The starting design was an antibody Fv modelled against inorganic pyrophosphatase, with its heavy-chain loops set into an acidic patch on the enzyme.

Target sequence: METLEFDVTVEIPKGERNKYEMDESTGRIRLNRTLFTATQYPADYGFIDGTLGDDDSPLDALVLVREPTFPGCLIYCRAIGMFCMWDEKGGDHKVMCVPAHDPRQAHLRDIEDLPRFDRLEIQHFFEVYKDLEPGKSVEGANWVGREQAEAEVRRSWERRREASATGPTAGPTP

Starting design: VH: QVQLVQSGAEVKKPGASVKVSCKAFGYTFNDHRIHWVRQAPGQGLEWVGWIRPYNGETNYAQKFQGRVTMTRDTSISTAYMELSRLRSDDTAVYYCARFITRRNHRAIWGQGTMVTVSS VL: DIQMTQSPSSVSASVGDRVTIACRASESIGNHLNWYQQRPGKAPQLLIYAADNLQSGVPSRFSGSGSGTDFTLTINSLQPEDFATYYCQQDYWWPLTFGGGTKLEIK

Backbone model:
Amino acid sequence: METLEFDVTVEIPKGERNKYEMDESTGRIRLNRTLFTATQYPADYGFIDGTLGDDDSPLDALVLVREPTFPGCLIYCRAIGMFCMWDEKGGDHKVMCVPAHDPRQAHLRDIEDLPRFDRLEIQHFFEVYKDLEPGKSVEGANWVGREQAEAEVRRSWERRREASATGPTAGPTP
Amino acid sequence: QVQLVQSGAEVKKPGASVKVSCKAFGYTFNDHRIHWVRQAPGQGLEWVGWIRPYNGETNYAQKFQGRVTMTRDTSISTAYMELSRLRSDDTAVYYCARFITRRNHRAIWGQGTMVTVSS
Amino acid sequence: DIQMTQSPSSVSASVGDRVTIACRASESIGNHLNWYQQRPGKAPQLLIYAADNLQSGVPSRFSGSGSGTDFTLTINSLQPEDFATYYCQQDYWWPLTFGGGTKLEIK
Repeated sequence: METLEFDVTVEIPKGERNKYEMDESTGRIRLNRTLFTATQYPADYGFIDGTLGDDDSPLDALVLVREPTFPGCLIYCRAIGMFCMWDEKGGDHKVMCVPAHDPRQAHLRDIEDLPRFDRLEIQHFFEVYKDLEPGKSVEGANWVGREQAEAEVRRSWERRREASATGPTAGPTP
Repeated sequence: QVQLVQSGAEVKKPGASVKVSCKAFGYTFNDHRIHWVRQAPGQGLEWVGWIRPYNGETNYAQKFQGRVTMTRDTSISTAYMELSRLRSDDTAVYYCARFITRRNHRAIWGQGTMVTVSS
Repeated sequence: DIQMTQSPSSVSASVGDRVTIACRASESIGNHLNWYQQRPGKAPQLLIYAADNLQSGVPSRFSGSGSGTDFTLTINSLQPEDFATYYCQQDYWWPLTFGGGTKLEIK
């Protein structure tokens, strides 16, 4: 019954067109490029700290905030569901999150609590942004609930722990 | 400096096996798949497969299924590709590579290993 | 398997020319299309990822465009060091596949 809570590092704030990304080599946020489309990120976007996803990247998250935060902001979150996508690298899922203890968000407990049109807006953004064609994906895009989202977070933490425990990560600098 | 360094050229007879190594420097080896791509003389690039270093999971192109084995030794940040039952048309330069991901857009290729299969 | 078809297979051009190289996927791959340059005797090097994103350190005379099935690499104001073979490559679905290559020869 206890809700899983975790930190999300924001890369791209809600409403932003600049594609900010964490630069692994410096630990700082880098501007990759400005998005070419008219669409903007529908929520704060980033990754869940301490995870390793199927695609060799940290597990992605969207944080439903009323006001955008900023690149590098840490938000303590809980999951309400997940938007599932797949590509050649494995799962490319987006965990839908809210700030863990914000009373204004307390009514959002599972994915069905997110209005249908809000879900469609998020889905449309990723379909356009990723150039997904409707009806072309193997499974199509789909939403799953909080329990499946929390399972994916736990699985992604386990992957990170396994990768970290396997011995040296890189050889010496040449 | 981030790089992939491969073992030296090999000359083999038909029916033999070859094992090519690929040592990673300057990045977190366990976190990134290593891909293998080959190129026959005068020909294009052909994807052979990948290995995930931290758990040893592999994915092979169907053409090589049953003849290729990819392994790794995470303690020395090294990936291996072994190709068995060699034929003359396996003569190629074999590359290891780390391809791009969503949050790392730097592709890294080894220098290539020439494998020559001749009678 | 997703087939990648490049055209032309070779092209001769002069320094300063504008060159375009086409790549067609057998099914839609969204923007999951990369362009590589390979100089003789060297490993391929990434030029462009996700159809139109220039890799760090690649000169601005290179550009990419397209989505879905039809993609183009453009080289403006061709330089002597651009003599190479160019490959498109899809990373949408396994197996990863490459175009047949376009050999660019300087007149």

Residues are numbered sequentially along each chain, not by an antibody scheme. All structures here were predicted, and every outcome was computed from their interfaces rather than measured.

In CDR-H3, heavy-chain R102 and R103 reached target E11, D55, D60 and D92. Heavy-chain R33 and R52 paired with target D56, while the heavy-chain framework lay against the target's C-terminal tail. The light chain added contacts around target R33 and K89.

## Heavy-chain R52H

This CDR-H2 mutation was predicted to destabilize the complex. Arginine had formed a salt bridge with target D56 and a hydrogen bond to the target D54 backbone. Histidine is shorter and mostly neutral, but the variant could not be placed reliably, so its contacts were unknown. The starting design remained the incumbent.

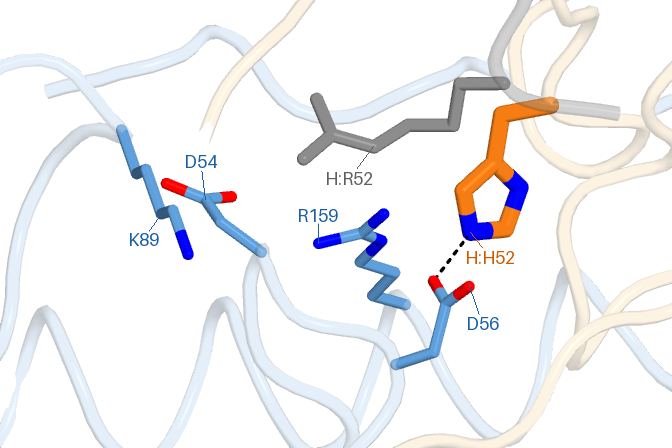
Heavy-chain R52H, with the old side chain in gray, the new one in orange, and target D54, D56, K89 and R159 in blue. Throughout, dashed lines are the polar contacts of just the one model drawn; the text goes by what most predictions agree on, which may be fewer bonds.

## Heavy-chain N30G with light-chain D52L

Together, these mutations strengthened the modelled interaction, and the variant became the incumbent. In CDR-H1, asparagine had hydrogen-bonded to the backbone of target A163, whereas glycine used its own backbone to bond with target T166. Light-chain position 52, in CDR-L2, made no consistent contact before or after.

The pose also shifted, bringing heavy-chain Y54 against target R159 and rearranging contacts along the target's tail. Glycine's flexibility may have allowed this, but neither mutation was tested alone.

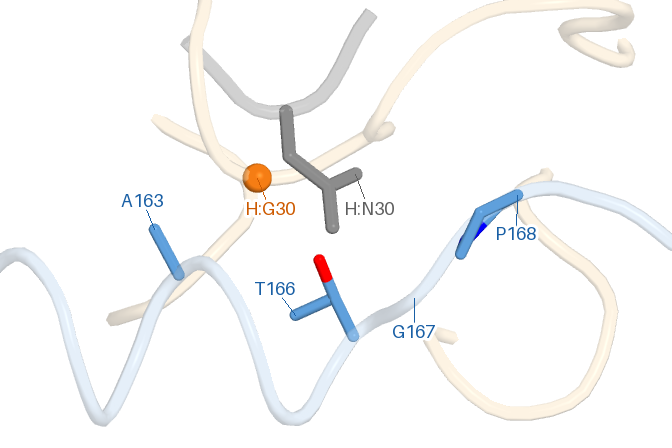
Heavy-chain N30G beside target A163, T166, G167 and P168.

## Heavy-chain R52K

R52K was predicted to be harmless but no improvement, so the incumbent stayed. Lysine kept the hydrogen bond to the target D54 backbone but lost the salt bridge with target D56. A backbone bond from heavy-chain A24 to target T169 also disappeared. That salt bridge therefore seemed dispensable, at least with lysine in place.

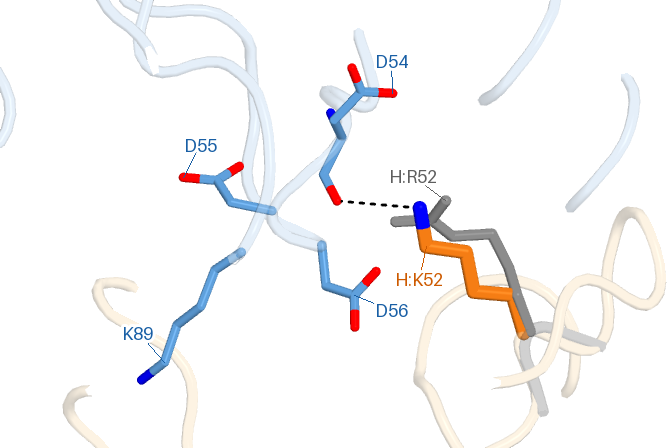
Heavy-chain R52K with target D54, D55, D56 and K89.

## Heavy-chain R102Q with R103N

This double mutation in CDR-H3 was predicted to be very harmful and was dropped. Heavy-chain R102 had formed salt bridges with target D55, D60 and D92, and heavy-chain R103 with target E11 and D60. With neutral amides in their place, no dependable pose emerged. Losing positive charge among so many carboxylates was the likely cause, though the pair did not separate each mutation's share.

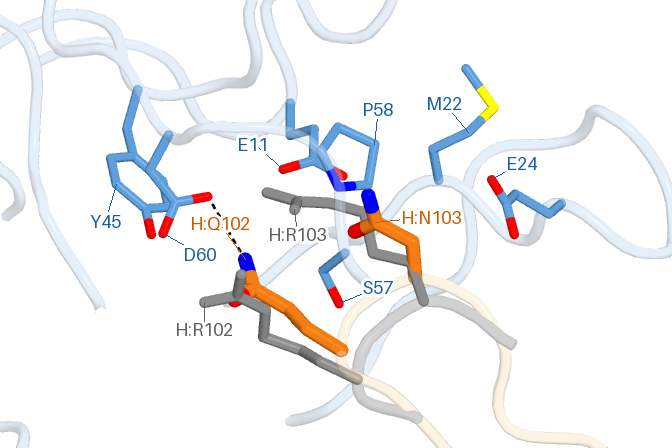
Heavy-chain R102Q and R103N among target residues including E11, E24, P58 and D60.

## Light-chain W93T

The predicted effect of W93T in CDR-L3 was positive, and the mutation was carried forward. Tryptophan had rested against target E88, while threonine only grazed target E88 and K89. Light-chain S28 and Y92 gained hydrogen bonds to the backbone of target G135, although heavy-chain S77 lost its packing against target T169. The smaller side chain may have let the light-chain loops settle differently.

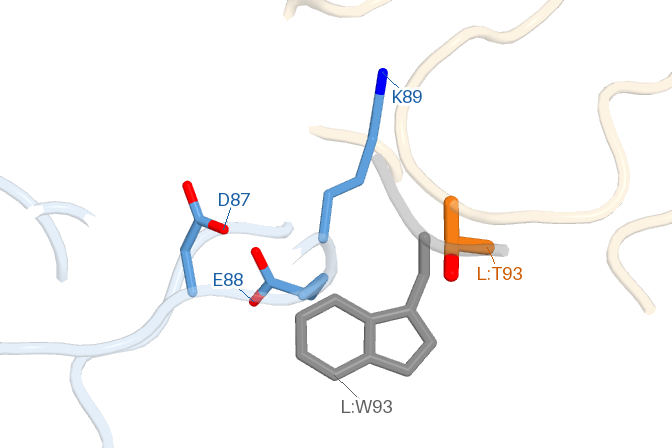
Light-chain W93T next to target D87, E88 and K89.

## Heavy-chain R102K

Predicted affinity was higher with R102K, making this variant the incumbent. In the preceding model, arginine had touched target E21 and paired with target D55 and D60. Lysine kept those salt bridges and also engaged target D92, despite lying near the positive target K94. Heavy-chain T101 gained packing against target D56. Lysine's compact charged tip may fit this carboxylate cluster better than arginine's broad one.

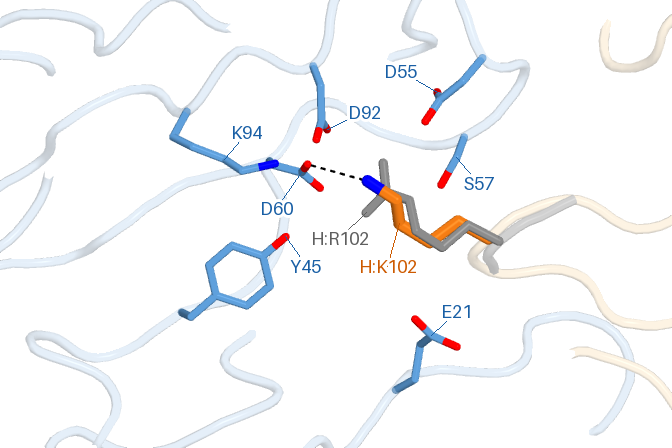
Heavy-chain R102K with target residues including D55, D60, D92 and K94.

## Heavy-chain H105K

H105K, also in CDR-H3, was predicted to stabilize the complex and was kept. Lysine preserved the packing and backbone hydrogen bond with target D23, but gave up histidine's side-chain bond to it. Neighbouring heavy-chain R106 gained a hydrogen bond to the target S25 backbone. Extra positive charge near an acidic stretch may also have helped, although no new salt bridge appeared.

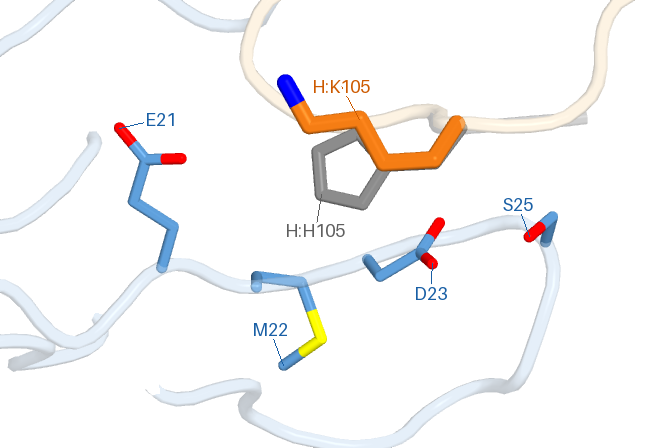
Heavy-chain H105K alongside target E21, M22, D23 and S25.

## Heavy-chain R33E

The modelled interaction got much weaker with R33E in CDR-H1, and the incumbent stood. Arginine had bonded to the target D54 backbone and formed a salt bridge with target D56. Glutamate lost these and stayed against that aspartate, putting negative charges side by side. Heavy-chain K102 also lost its salt bridges to target D55 and D92, suggesting that the disruption spread to CDR-H3.

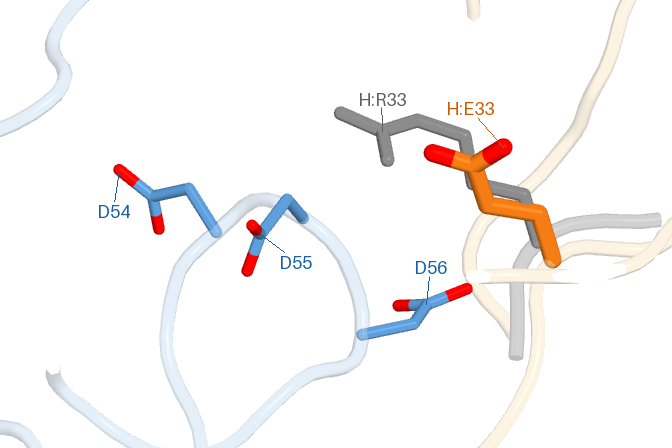
Heavy-chain R33E facing target D54, D55 and D56.

## Light-chain L52Y

L52Y left predicted affinity about the same and was not adopted. Leucine had only brushed target F36, whereas tyrosine lay against target R33 and hydrogen-bonded to it. The contacts did not explain why this brought no gain.

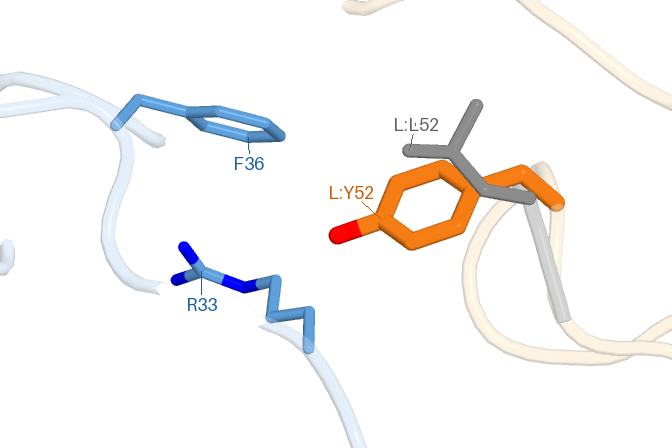
Light-chain L52Y near target R33 and F36.

## Heavy-chain D31N with R52H

The predicted effect of this pair was neutral, leaving the incumbent in place. In CDR-H1, D31N turned a salt bridge with target R160 into a hydrogen bond. Heavy-chain H52 replaced arginine's links to target D54 and D56 with hydrogen bonds to target D56 and R159, plus packing against the aspartate.

R52H alone had been predicted to harm the starting design. Because both the background and heavy-chain position 31 now differed, its tolerance here could not be credited to D31N.

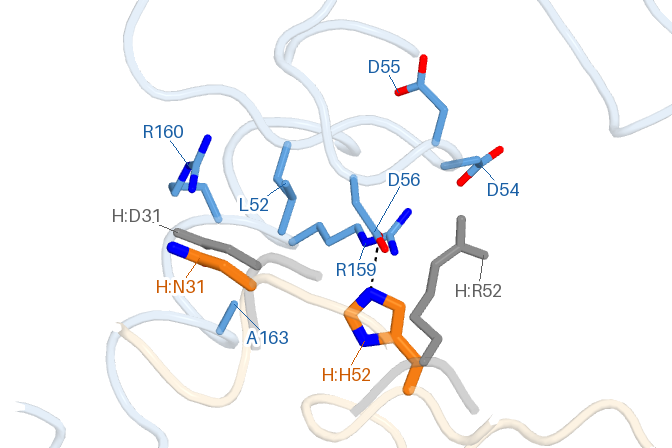
Heavy-chain D31N and R52H with target residues including D54, D56, R159 and R160.

## Heavy-chain R103F

R103F was predicted to destabilize the complex severely, so arginine stayed. Phenylalanine still packed against target M22, F47 and P58 and kept the backbone bond with target E24. It could not replace the salt bridges to target E11 and D60, however. Filling the space was apparently not enough without the charge.

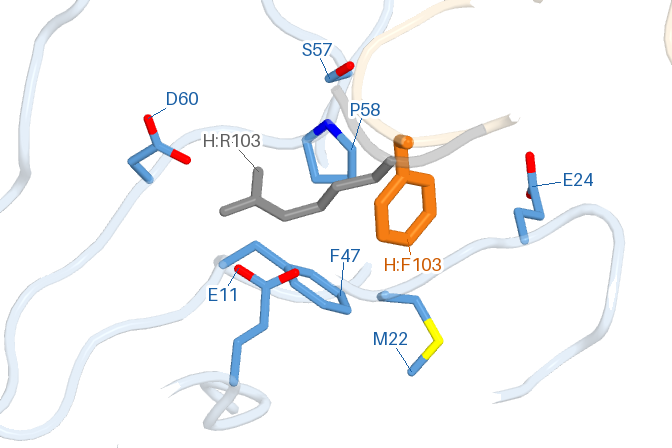
Heavy-chain R103F amid target residues including E11, M22, F47 and D60.

## Heavy-chain R103I

With R103I, predicted affinity was far lower than the incumbent's, and the variant was set aside. The short, branched side chain contacted only target E24 and P58, losing arginine's salt bridges and its reach to target M22 and F47. Heavy-chain K102 also lost its pairing with target D92. A new salt bridge between heavy-chain K105 and target E21 evidently did not compensate.

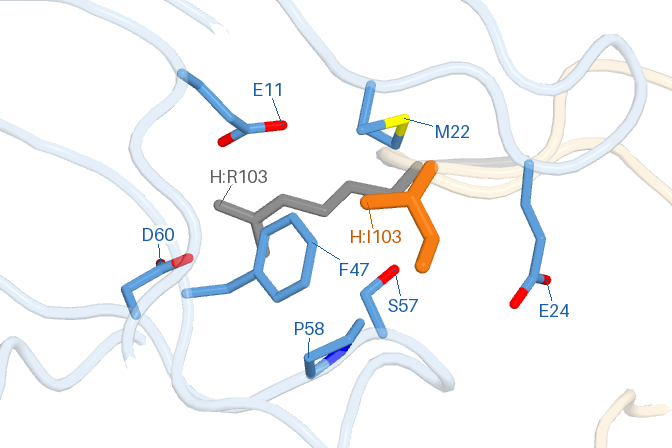
Heavy-chain R103I with target residues including E11, E24, P58 and D60.

## Heavy-chain K102H

K102H had a strongly negative predicted effect and was not kept. Histidine hydrogen-bonded to target D55 and D87 and packed against target K89 and D92, but lysine's salt bridges to target D55, D60 and D92 were gone. Since arginine had also formed salt bridges here, the site probably favors a full positive charge on a long side chain.

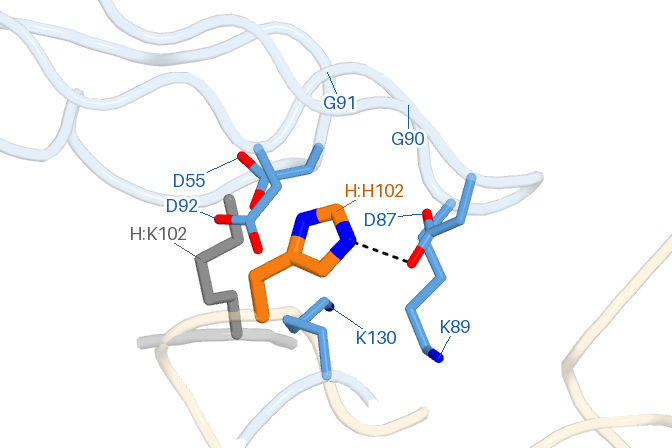
Heavy-chain K102H, with the old binder laid onto the new pose, near target residues including D55, D87, K89 and D92.

## Heavy-chain R103D with light-chain Y92W

This combination greatly weakened the modelled interaction, and the incumbent was unchanged. Aspartate lost arginine's salt bridges to target E11 and D60 and placed a negative charge near target E24. In CDR-L3, tyrosine had leaned on target E88, while tryptophan met target K136. The other substitutions at heavy-chain 103 made the charge reversal the likelier cause, but the effect of light-chain Y92W was not isolated.

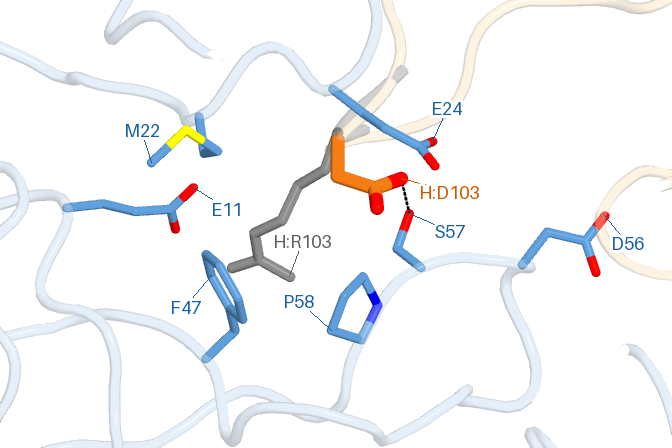
Heavy-chain R103D with target residues including E11, E24, S57 and D60.

## What the predictions favor

The best design overall carried heavy-chain N30G, R102K and H105K with light-chain D52L and W93T. Its predicted affinity was far higher than the starting design's, and its interface was modelled with confidence.

Final design: VH: QVQLVQSGAEVKKPGASVKVSCKAFGYTFGDHRIHWVRQAPGQGLEWVGWIRPYNGETNYAQKFQGRVTMTRDTSISTAYMELSRLRSDDTAVYYCARFITKRNKRAIWGQGTMVTVSS VL: DIQMTQSPSSVSASVGDRVTIACRASESIGNHLNWYQQRPGKAPQLLIYAALNLQSGVPSRFSGSGSGTDFTLTINSLQPEDFATYYCQQDYTWPLTFGGGTKLEIK

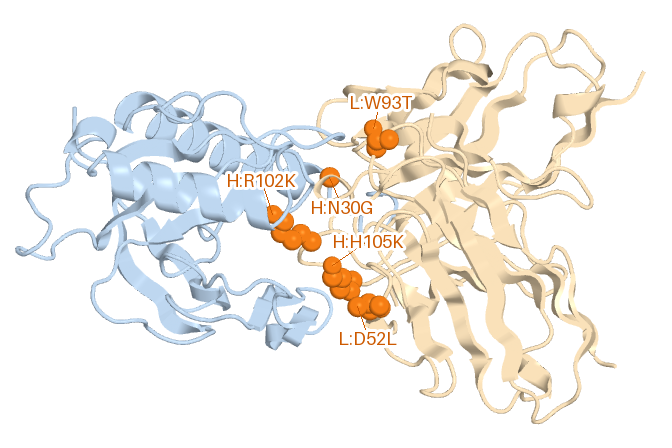
The whole final complex, with the target in pale blue, the binder in pale orange, and side chains that differ from the start as orange spheres.

Above all, the predictions favored long, positive side chains reaching the target's carboxylates. Heavy-chain 102 did best as lysine, facing target D55, D60 and D92. Heavy-chain 103 did best as arginine, pairing with target E11 and D60 while packing against target M22 and F47. Heavy-chain 33 favored arginine over glutamate beside target D56.

Around that core, the models preferred lysine to histidine at heavy-chain 105 and threonine to tryptophan at light-chain 93. Glycine at heavy-chain 30 and leucine at light-chain 52 were supported only as a pair. Heavy-chain 52 accepted arginine or lysine, with histidine depending on context.

The changes to avoid, by these predictions, were neutral or hydrophobic replacements at heavy-chain 102 and 103, and acidic residues at heavy-chain 33 or, probably, 103. At these positions, no variant's packing or hydrogen bonds made up for the lost salt bridges.